# Shaping an antibody Fv against a Citrobacter rodentium prophage protein

The target was a prophage protein from Citrobacter rodentium.

Target: MITPKEAEKRTREIVAEYISVCGCENPNHIRQVLIKLISMASHAIVATNGLDQAIYALHATSDHLRKLPPLYELEITEEGHVRIIGVSRH

Starting Fv: VH: QVQLLESGGKLVKPGGSLRLSCAASGFTIRLSKMIWIRQAPGKGLEWISYIQQLEGKTIYADSLMGRFTISRDNAKNSLYLQMNSLRTEDTAVYYCARRNVGVDPETLTLKVTVHWGQGTLVTVSS VL: DIVMTQSPLSLPVTPGEPASISCRSSQSLVNSNGETLLEWYLQKPGQSPQLLIYLASNRASGVPDRFSGSGSGTDFTLKISRVEAEDAGVYYCMQTFEYPRTFGGGTKVEIK

Here is the predicted structure of the unmutated complex.
């Protein structure tokens, strides 16, 4: 299995090649074809690892894009249950 | 190294036919937007025709539709322009070009590139 | 077809001085996503054209920052802040809003 650095480099090249092959004419076309790529990659995660793993991967990616650490707070309800609430801001 | 080299330009009599070639290297022609553009002597640029990547949909300038045919040979990595019923106003330098709207793989930022050949002269004269 | 009109037709410039070239389209070049679909090209004497600006204001790779594009809708401007001898040539605008693509008539920049 290739290293994470090698995988990142290959993925960057694949994304650039995919956009080029799609025949984009403007940034809006780039957005449209990349949404398809995200959808199909997510479906492949569902098929190989289950829905929960795909949802987790999408949430982790979303948190990274905000450039915020994936911080979250826990709340203990009056019944003693643990509930995850919001992202802490520091 | 993207390179484009046009060939086949020569003197042709009005009503004649001519096929121009454009040899491509450094990229795969089937996966690219390919364009013919011409420039009459002392005049401006005129967009002529386009062939889409993959399926190869073609589009022509309105005034030239029916006389010119754009095509490609993916095995030879070459673009062609078949010109029929030539007229004196078709006298021009003919350029092939490759257009890409994408991202830089290092930065993932928007990158638009256009590569041009050196052109080939077609002269239509009695 | 979209008609592209450039002015001036000829622009003599002293080295080191600014230059401004205008382009007007017969209809708006702004798409539904707010993108302005206009490009600028330079053809130097004896050379093939080269892309300078895309999306009205984005410099192509390797283009010096003395070149800037502006405008939206139907009126566009290419500016050269300090003209150099190598900037001589014919400048063309081109719309990428629809097929067929259409060029402006060109503006010849001469260095004096």
């Amino acid at each position: 299995m290739i290293t994470p650095k090698e995988a990142e480099k290959r993925t960057r090249e694949i994304v650039a090649e995919y956009i080029s092959v799609c025949g984009c004419e403007n940034p809006n076309h780039i957005r449209q074809v990349l949404i398809k790529l995200i959808s199909m990659a997510s479906h492949a995660i569902v098929a190989t690892n289950g829905l929960d793993q795909a949802i987790y991967a999408l949430h982790a990616t979303s948190d990274h894009l905000r450039k915020l650490p994936p911080l979250y707070e826990l709340e203990i309800t009056e019944e003693g249950h643990v509930r995850i609430i919001g992202v802490s801001r520091h | 190294q993207v390179q484009l080299l046009e060939s086949g330009g020569k003197l042709v009599k009005p009503g004649g036919s001519l096929r121009l070639s454009c040899a491509a290297s450094g990229f795969t022609i089937r996966l690219s937007k390919m364009i013919w553009i011409r420039q009459a002597p002392g005049k401006g640029l005129e967009w002529i025709s386009y062939i889409q990547q993959l399926e190869g949909k073609t589009i022509y300038a309105d005034s030239l539709m029916g006389r010119f045919t754009i095509s490609r040979d993916n095995a030879k990595n070459s673009l062609y322009l078949q010109m029929n019923s030539l007229r004196t106003e078709d006298t021009a330098v003919y350029y092939c070009a490759r257009r890409n709207v994408g991202v830089d793989p290092e930065t993932l930022t928007l990158k638009v590139t256009v590569h041009w050949g050196q052109g080939t002269l077609v002269t239509v004269s009695s | 077809d979209i008609v592209m009109t450039q002015s001036p037709l000829s622009l003599p410039v002293t080295p080191g001085e600014p230059a401004s070239i205008s382009c007007r389209s017969s209809q708006s070049l702004v798409n539904s996503n707010g993108e302005t679909l206009l490009e600028w090209y330079l053809q130097k004497p004896g050379q093939s054209p080269q892309l300078l600006i895309y999306l009205a204001s984005n410099r192509a790779s390797g283009v010096p920052d003395r070149f800037s594009g502006s405008g939206s809708g139907t009126d566009f401007t290419l500016k050269i802040s300090r003209v150099e001898a190598e900037d001589a040539g014919v400048y063309y605008c081109m719309q990428t809003f629809e097929y067929p693509r259409t060029f402006g008539g060109g503006t010849k920049v001469e260095i004096k």

Every structure and binding effect here was computed rather than measured, and could be mistaken.

## Round 1: H:Leu108Trp

We began with tryptophan in place of H:Leu108, a CDR-H3 residue resting against target Arg12. (H: and L: mark the heavy and light chains, each numbered sequentially; unprefixed residues are the target's.) Carrying this swap, the modelled complex appeared less stable than the starting one. The ring reached Val15 as well as Arg12, but H:Val103 lost Ala16, so the bulk may have unsettled the loop.

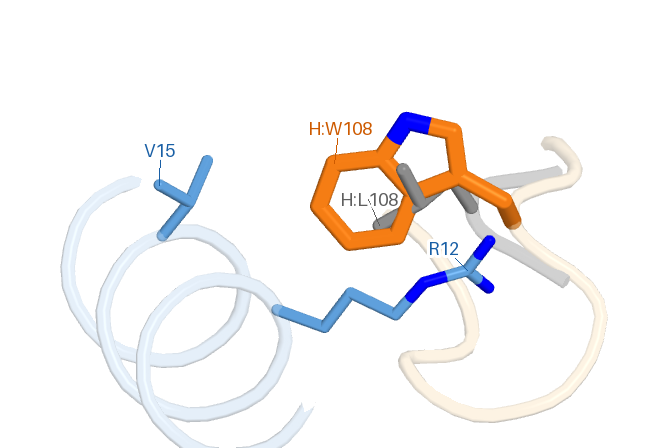
Tryptophan (orange) in place of H:Leu108 (gray), beside target Arg12 and Val15 (blue). Each close-up shows one of several predicted models, with close polar atoms joined by dashes; the text goes by what most predictions agree on, which may be fewer bonds.

## Round 2: H:Lys33Arg, H:Val101Gln, L:Tyr99Asn

Next came arginine in place of H:Lys33, glutamine in place of H:Val101 and asparagine in place of L:Tyr99. All three originals met Glu25 in the target's loop, through a salt bridge, packing and a hydrogen bond respectively. Checked in silico, this looked like a major downgrade. No reliable pose emerged, perhaps because three partners of one glutamate changed together.

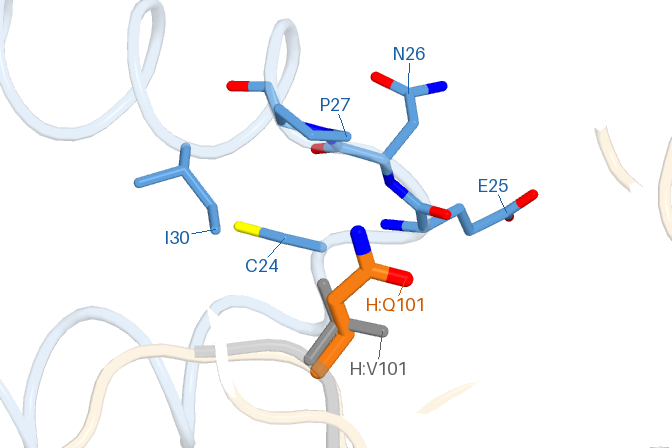
Glutamine in place of H:Val101, with target Cys24 through Pro27 and Ile30.

## Round 3: H:Pro105Leu, H:Leu108Ala, H:Leu110Ala

Within CDR-H3, we tried leucine in place of H:Pro105, which touched Ala16, and alanines in place of H:Leu108 and H:Leu110, which touched Arg12 and Pro27. This probably left the Fv binding far less tightly, by prediction. Its placement was uncertain; losing a rigid proline and two hydrophobic side chains plausibly loosened the loop.

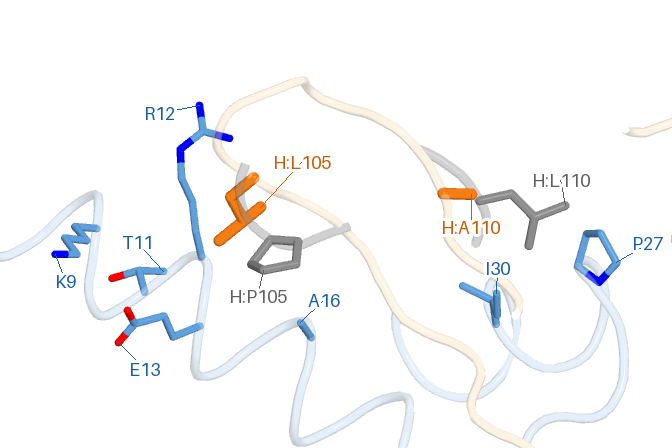
Leucine in place of H:Pro105 and alanine in place of H:Leu110, overlaid near target Arg12, Ala16 and Pro27.

## Round 4: H:Asn100Ser, L:Asn31Met, L:Leu55Ile

Here we put serine in place of H:Asn100, methionine in place of L:Asn31 and isoleucine in place of L:Leu55. The originals respectively hydrogen-bonded to Ser20, grazed Asn26 and leaned on Pro27. The predicted outcome for target engagement was a loss. The light-chain contacts persisted, but serine, perhaps too short, dropped the Ser20 bond.

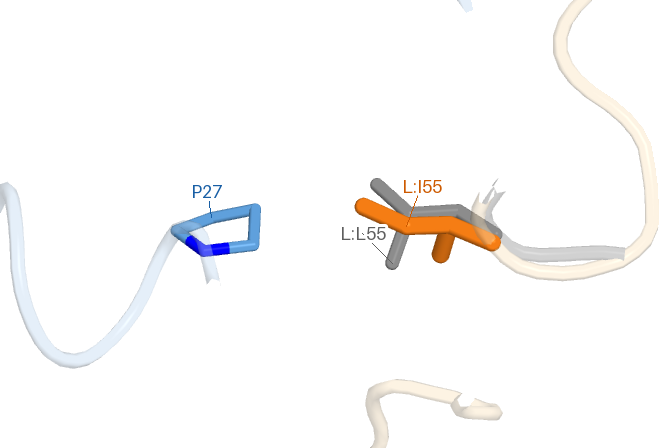
Isoleucine in place of L:Leu55, beside target Pro27.

## Round 5: H:Gly102Ser

We then tried serine in place of H:Gly102, which only brushed Ile19 and Ile30. In silico, this raised affinity, and the variant became the current lead. Serine hydrogen-bonded to the Ala16 backbone and nestled against Ile19 and Ser20, while H:Pro105 gained a backbone bond to Arg12. A small polar group apparently fitted along this helix, although H:Val101 lost Asn26.

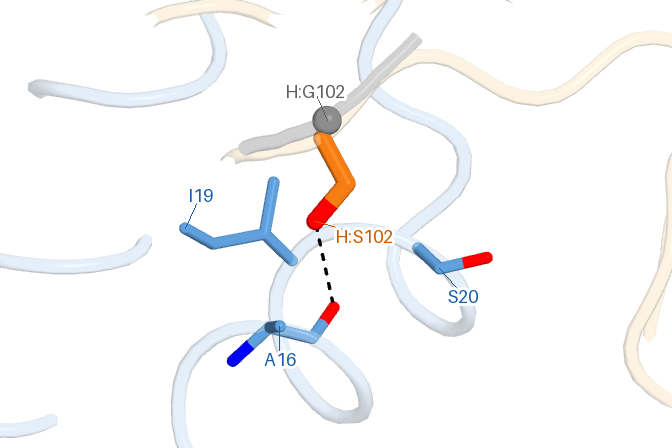
Serine in place of H:Gly102, with target Ala16, Ile19 and Ser20.

## Round 6: H:Leu31Tyr, H:Pro105Ile, L:Leu55Gly

This round put tyrosine in place of H:Leu31, isoleucine in place of H:Pro105 and glycine in place of L:Leu55. The leucines covered Val21 and Pro27 respectively; the proline lay along Arg12, Glu13 and Ala16. The mutant was expected to bind far less avidly than the current lead. With three packing sites altered and no dependable pose, no single cause stood out.

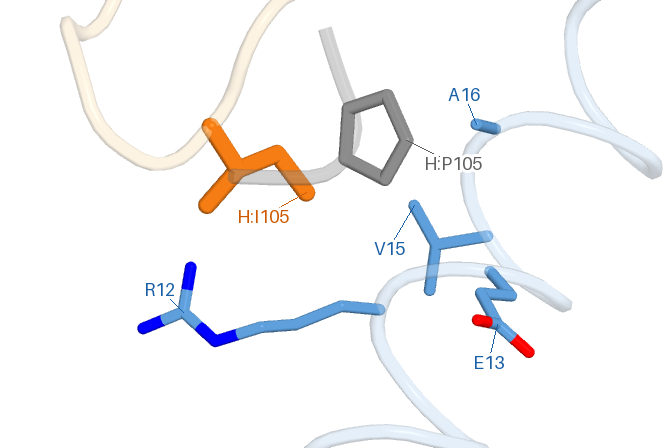
Isoleucine in place of H:Pro105, overlaid near target Arg12, Glu13, Val15 and Ala16.

## Round 7: H:Asn100His, L:Ser32Lys, L:Asn33Asp

We tested histidine in place of H:Asn100, the partner of Ser20; lysine in place of L:Ser32, which had no lasting contact; and aspartate in place of L:Asn33, which touched Asn28. Carrying these, the modelled complex appeared much less stable than the current lead's. Yet histidine kept the Ser20 bond, aspartate added one to Asn28, and lysine found no steady partner. The contacts did not explain the drop.

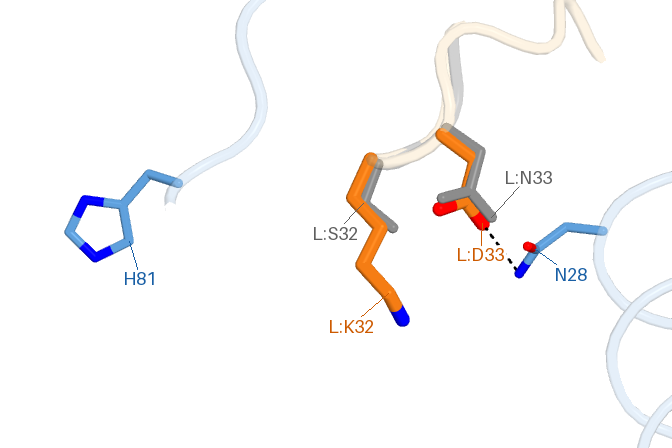
Aspartate in place of L:Asn33 and lysine in place of L:Ser32, with target Asn28 and His81.

## Round 8: H:Pro105Ile, L:Asn33Gln, L:Arg101His

Isoleucine in place of H:Pro105, on the target helix, returned with glutamine in place of L:Asn33, beside Asn28, and histidine in place of L:Arg101, which salt-bridged Glu25. Checked computationally, this looked like a steep downgrade, with no trustworthy pose. Histidine, shorter and mostly uncharged, would be a poor substitute in that bridge, though the other swaps may have mattered too.

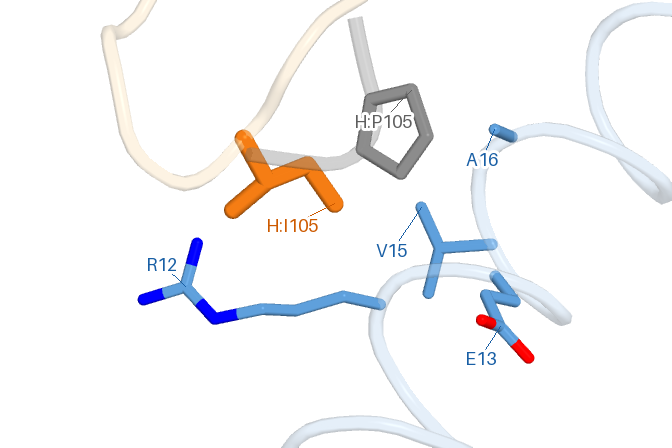
Isoleucine in place of H:Pro105, overlaid beside target Arg12, Glu13, Val15 and Ala16.

## Round 9: H:Ser102Asn, L:Asn33Lys, L:Gly34Asn

Next were asparagine in place of H:Ser102, which met Ala16, Ile19 and Ser20; lysine in place of L:Asn33, against Asn28; and asparagine in place of L:Gly34, which had no steady partner. The prediction was that these probably left the Fv binding much less tightly. H:Asn102 kept the Ala16 bond, but the lysine sat near target Arg31, likely a repulsive pairing. Despite some gains elsewhere, H:Asn100 lost Ser20 and H:Leu31 lost Val21.

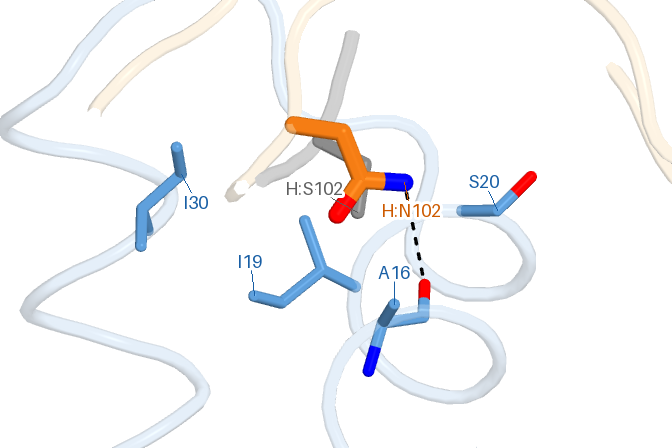
Asparagine in place of H:Ser102, with target Ala16, Ile19, Ser20 and Ile30.

## Round 10: H:Val101Phe, L:Asn33Asp, L:Phe97Leu

We put phenylalanine in place of H:Val101, which touched Cys24 and Glu25; aspartate in place of L:Asn33, against Asn28; and leucine in place of L:Phe97, which had no steady target contact. The computed outcome for engagement was an improvement, and all three were carried forward. The ring extended the packing to Asn26, Pro27 and Ile30, and aspartate hydrogen-bonded to Asn28. Fuller coverage of the loop plausibly helped, though no swap was isolated.

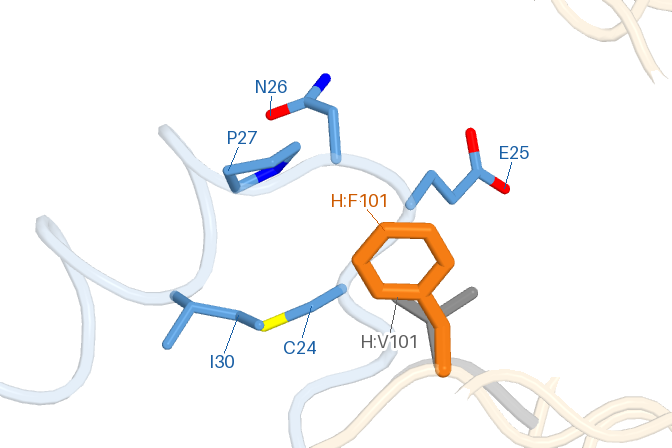
Phenylalanine in place of H:Val101, with target Cys24 through Pro27 and Ile30.

## Round 11: H:Phe101Val, L:Asn31Asp, L:Glu35Asp

Then came valine in place of H:Phe101, which covered that loop, and aspartates in place of L:Asn31, which grazed Asn26, and L:Glu35, which touched Asn26 and Pro27 and bonded to the Asn28 backbone. In silico, affinity fell below the current lead's. The pose shifted, valine reached only Cys24 and Glu25, and H:Lys33 lost its salt bridge. L:Asp35 traded the backbone bond for bridges to Arg83 and Arg89, apparently insufficient compensation.

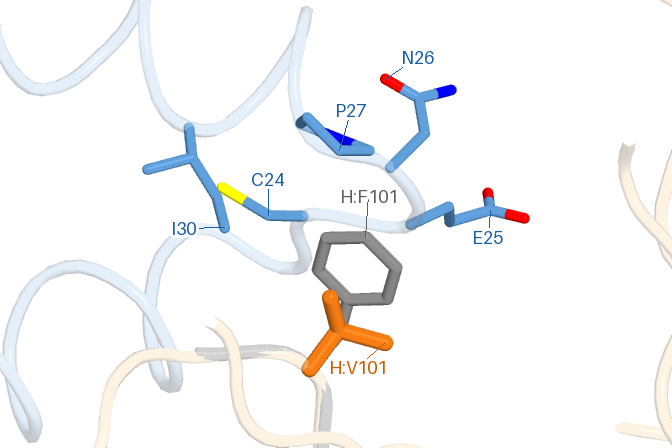
Valine in place of H:Phe101, with target Cys24 through Pro27 and Ile30.

## Round 12: H:Pro105His

We tried histidine alone in place of H:Pro105, which bonded to Arg12 through its backbone and packed along Arg12, Glu13 and Ala16. The mutant was predicted to bind less avidly than the current lead. Histidine retained only Glu13, suggesting that proline's compact, constrained ring had held the loop against the helix.

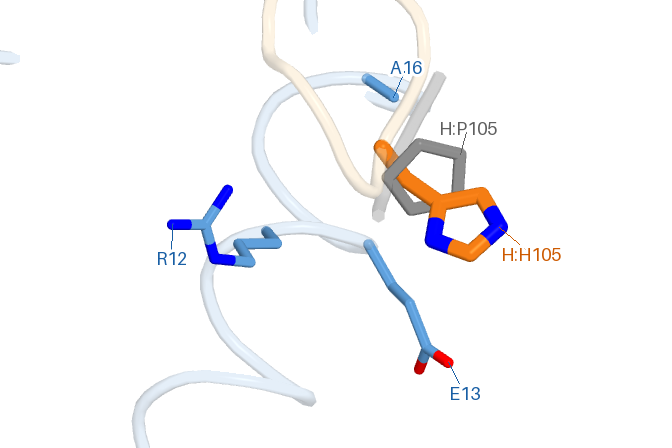
Histidine in place of H:Pro105, with target Arg12, Glu13 and Ala16.

## Round 13: H:Leu31Asn, H:Ser102Gly, H:Thr107Asp

This round put asparagine in place of H:Leu31, on Val21; glycine in place of H:Ser102, which bonded to Ala16; and aspartate in place of H:Thr107, which skimmed Arg12. Carrying these, the modelled complex appeared more stable, and the variant became the current lead. Asparagine still touched Val21 and H:Leu108 gained Val15, but the serine's bond vanished. Aspartate might have attracted Arg12, though it too only skimmed it; the contacts left the gain largely unexplained.

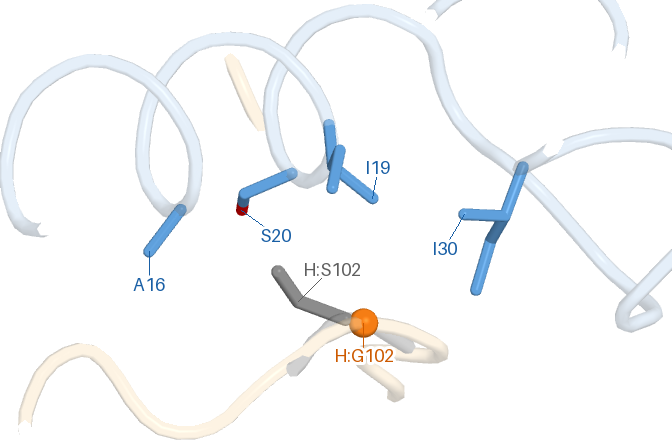
Glycine in place of H:Ser102, with target Ala16, Ile19, Ser20 and Ile30.

## Round 14: H:Asn100Lys, H:Pro105Leu, L:Tyr99Arg

We tested lysine in place of H:Asn100, leucine in place of H:Pro105 and arginine in place of L:Tyr99, whose originals hydrogen-bonded to Ser20, Arg12 and Glu25 respectively. Checked in silico, this looked like a large downgrade. Arginine salt-bridged Glu25 and leucine kept the backbone bond, but lysine hardly reached Ser20, and H:Glu106 and H:Leu108 lost Arg12. Those losses, or crowded positive charge around Glu25, may have outweighed the gains.

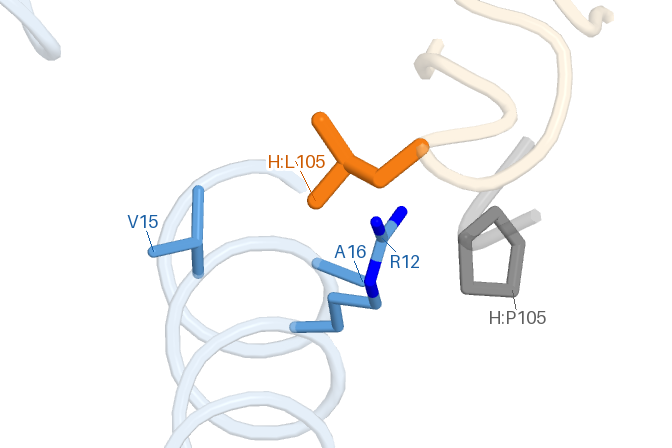
Leucine in place of H:Pro105, with target Arg12, Val15 and Ala16.

## Round 15: H:Lys33Met

Next was methionine in place of H:Lys33, which salt-bridged Glu25 and bonded to the Gly23 backbone. By prediction, this probably left the Fv binding about as tightly, and the current lead stayed. Methionine merely packed against Glu25, while H:Gln53 moved its backbone bonding from Val21 and Cys22 to Ser20. Perhaps L:Arg101 and L:Tyr99 sufficed to satisfy the glutamate.

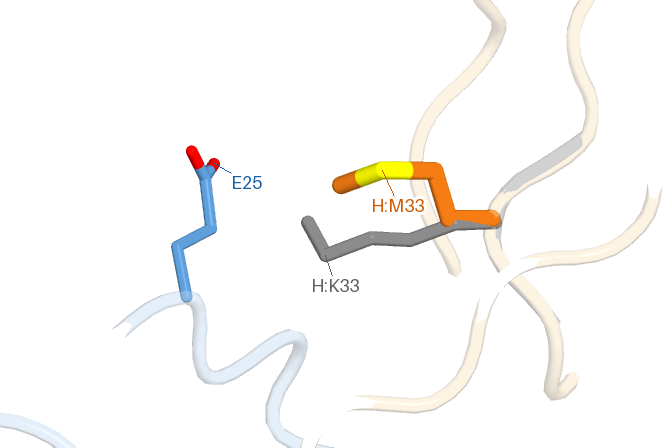
Methionine in place of H:Lys33, beside target Glu25.

## Round 16: H:Arg98His, H:Glu106Tyr, L:Leu37Gln

We put histidine in place of H:Arg98, tyrosine in place of H:Glu106 and glutamine in place of L:Leu37. The originals respectively brushed Ser20, made a backbone bond to Arg12 and brushed Asn26. The predicted outcome for engagement was a loss. Tyrosine kept that bond, but histidine lost contact and L:Glu35 lost its bond to Asn28, a possible cause.

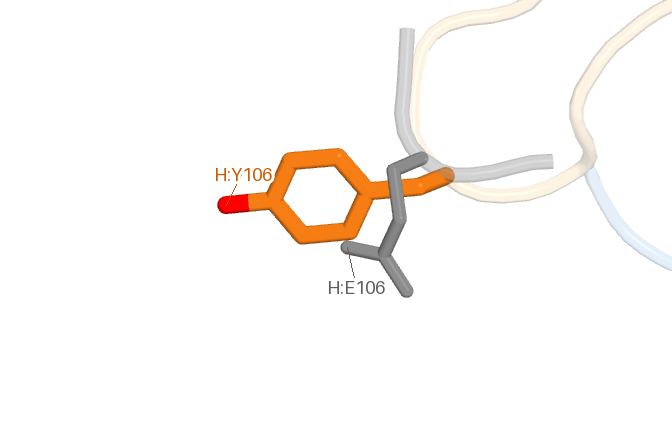
Tyrosine in place of H:Glu106, with no target residue close enough to be drawn.

## What the predictions favored

The best design came from round 13 and was predicted to bind far better than the start, with a confidently modelled interface. Its changed residues were H:Asn31, H:Phe101, H:Asp107, L:Asp33 and L:Leu97.

Final Fv: VH: QVQLLESGGKLVKPGGSLRLSCAASGFTIRNSKMIWIRQAPGKGLEWISYIQQLEGKTIYADSLMGRFTISRDNAKNSLYLQMNSLRTEDTAVYYCARRNFGVDPEDLTLKVTVHWGQGTLVTVSS VL: DIVMTQSPLSLPVTPGEPASISCRSSQSLVNSDGETLLEWYLQKPGQSPQLLIYLASNRASGVPDRFSGSGSGTDFTLKISRVEAEDAGVYYCMQTLEYPRTFGGGTKVEIK

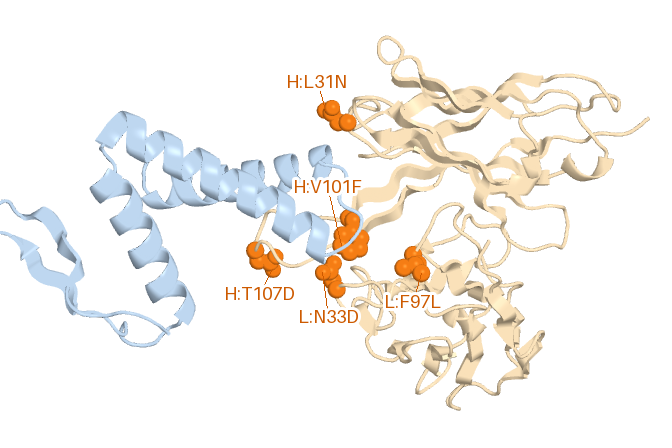
The final complex, with the target pale blue, the Fv pale orange and changed side chains as orange spheres.

Along the target helix, the predictions favored proline at H:105, hydrophobic H:Val103 and H:Leu108, a small residue at H:102, and H:Asn100 bonding to Ser20. Around Val21, H:Gln53 bonded to the backbone and H:Leu54 supplied packing.

At the loop, they favored designs with aromatic H:Phe101 spanning Cys24 to Ile30, L:Leu55 on Pro27, and acidic L:Asp33 and L:Glu35 bonding to Asn28. Glu25 was held by L:Arg101 and L:Tyr99, while the charge on H:Lys33 appeared dispensable.

They argued against tryptophan at H:108, replacing H:Pro105 and, less certainly because those swaps came in groups, replacing H:Asn100, putting positive charge near Arg31 or changing several partners of Glu25 at once.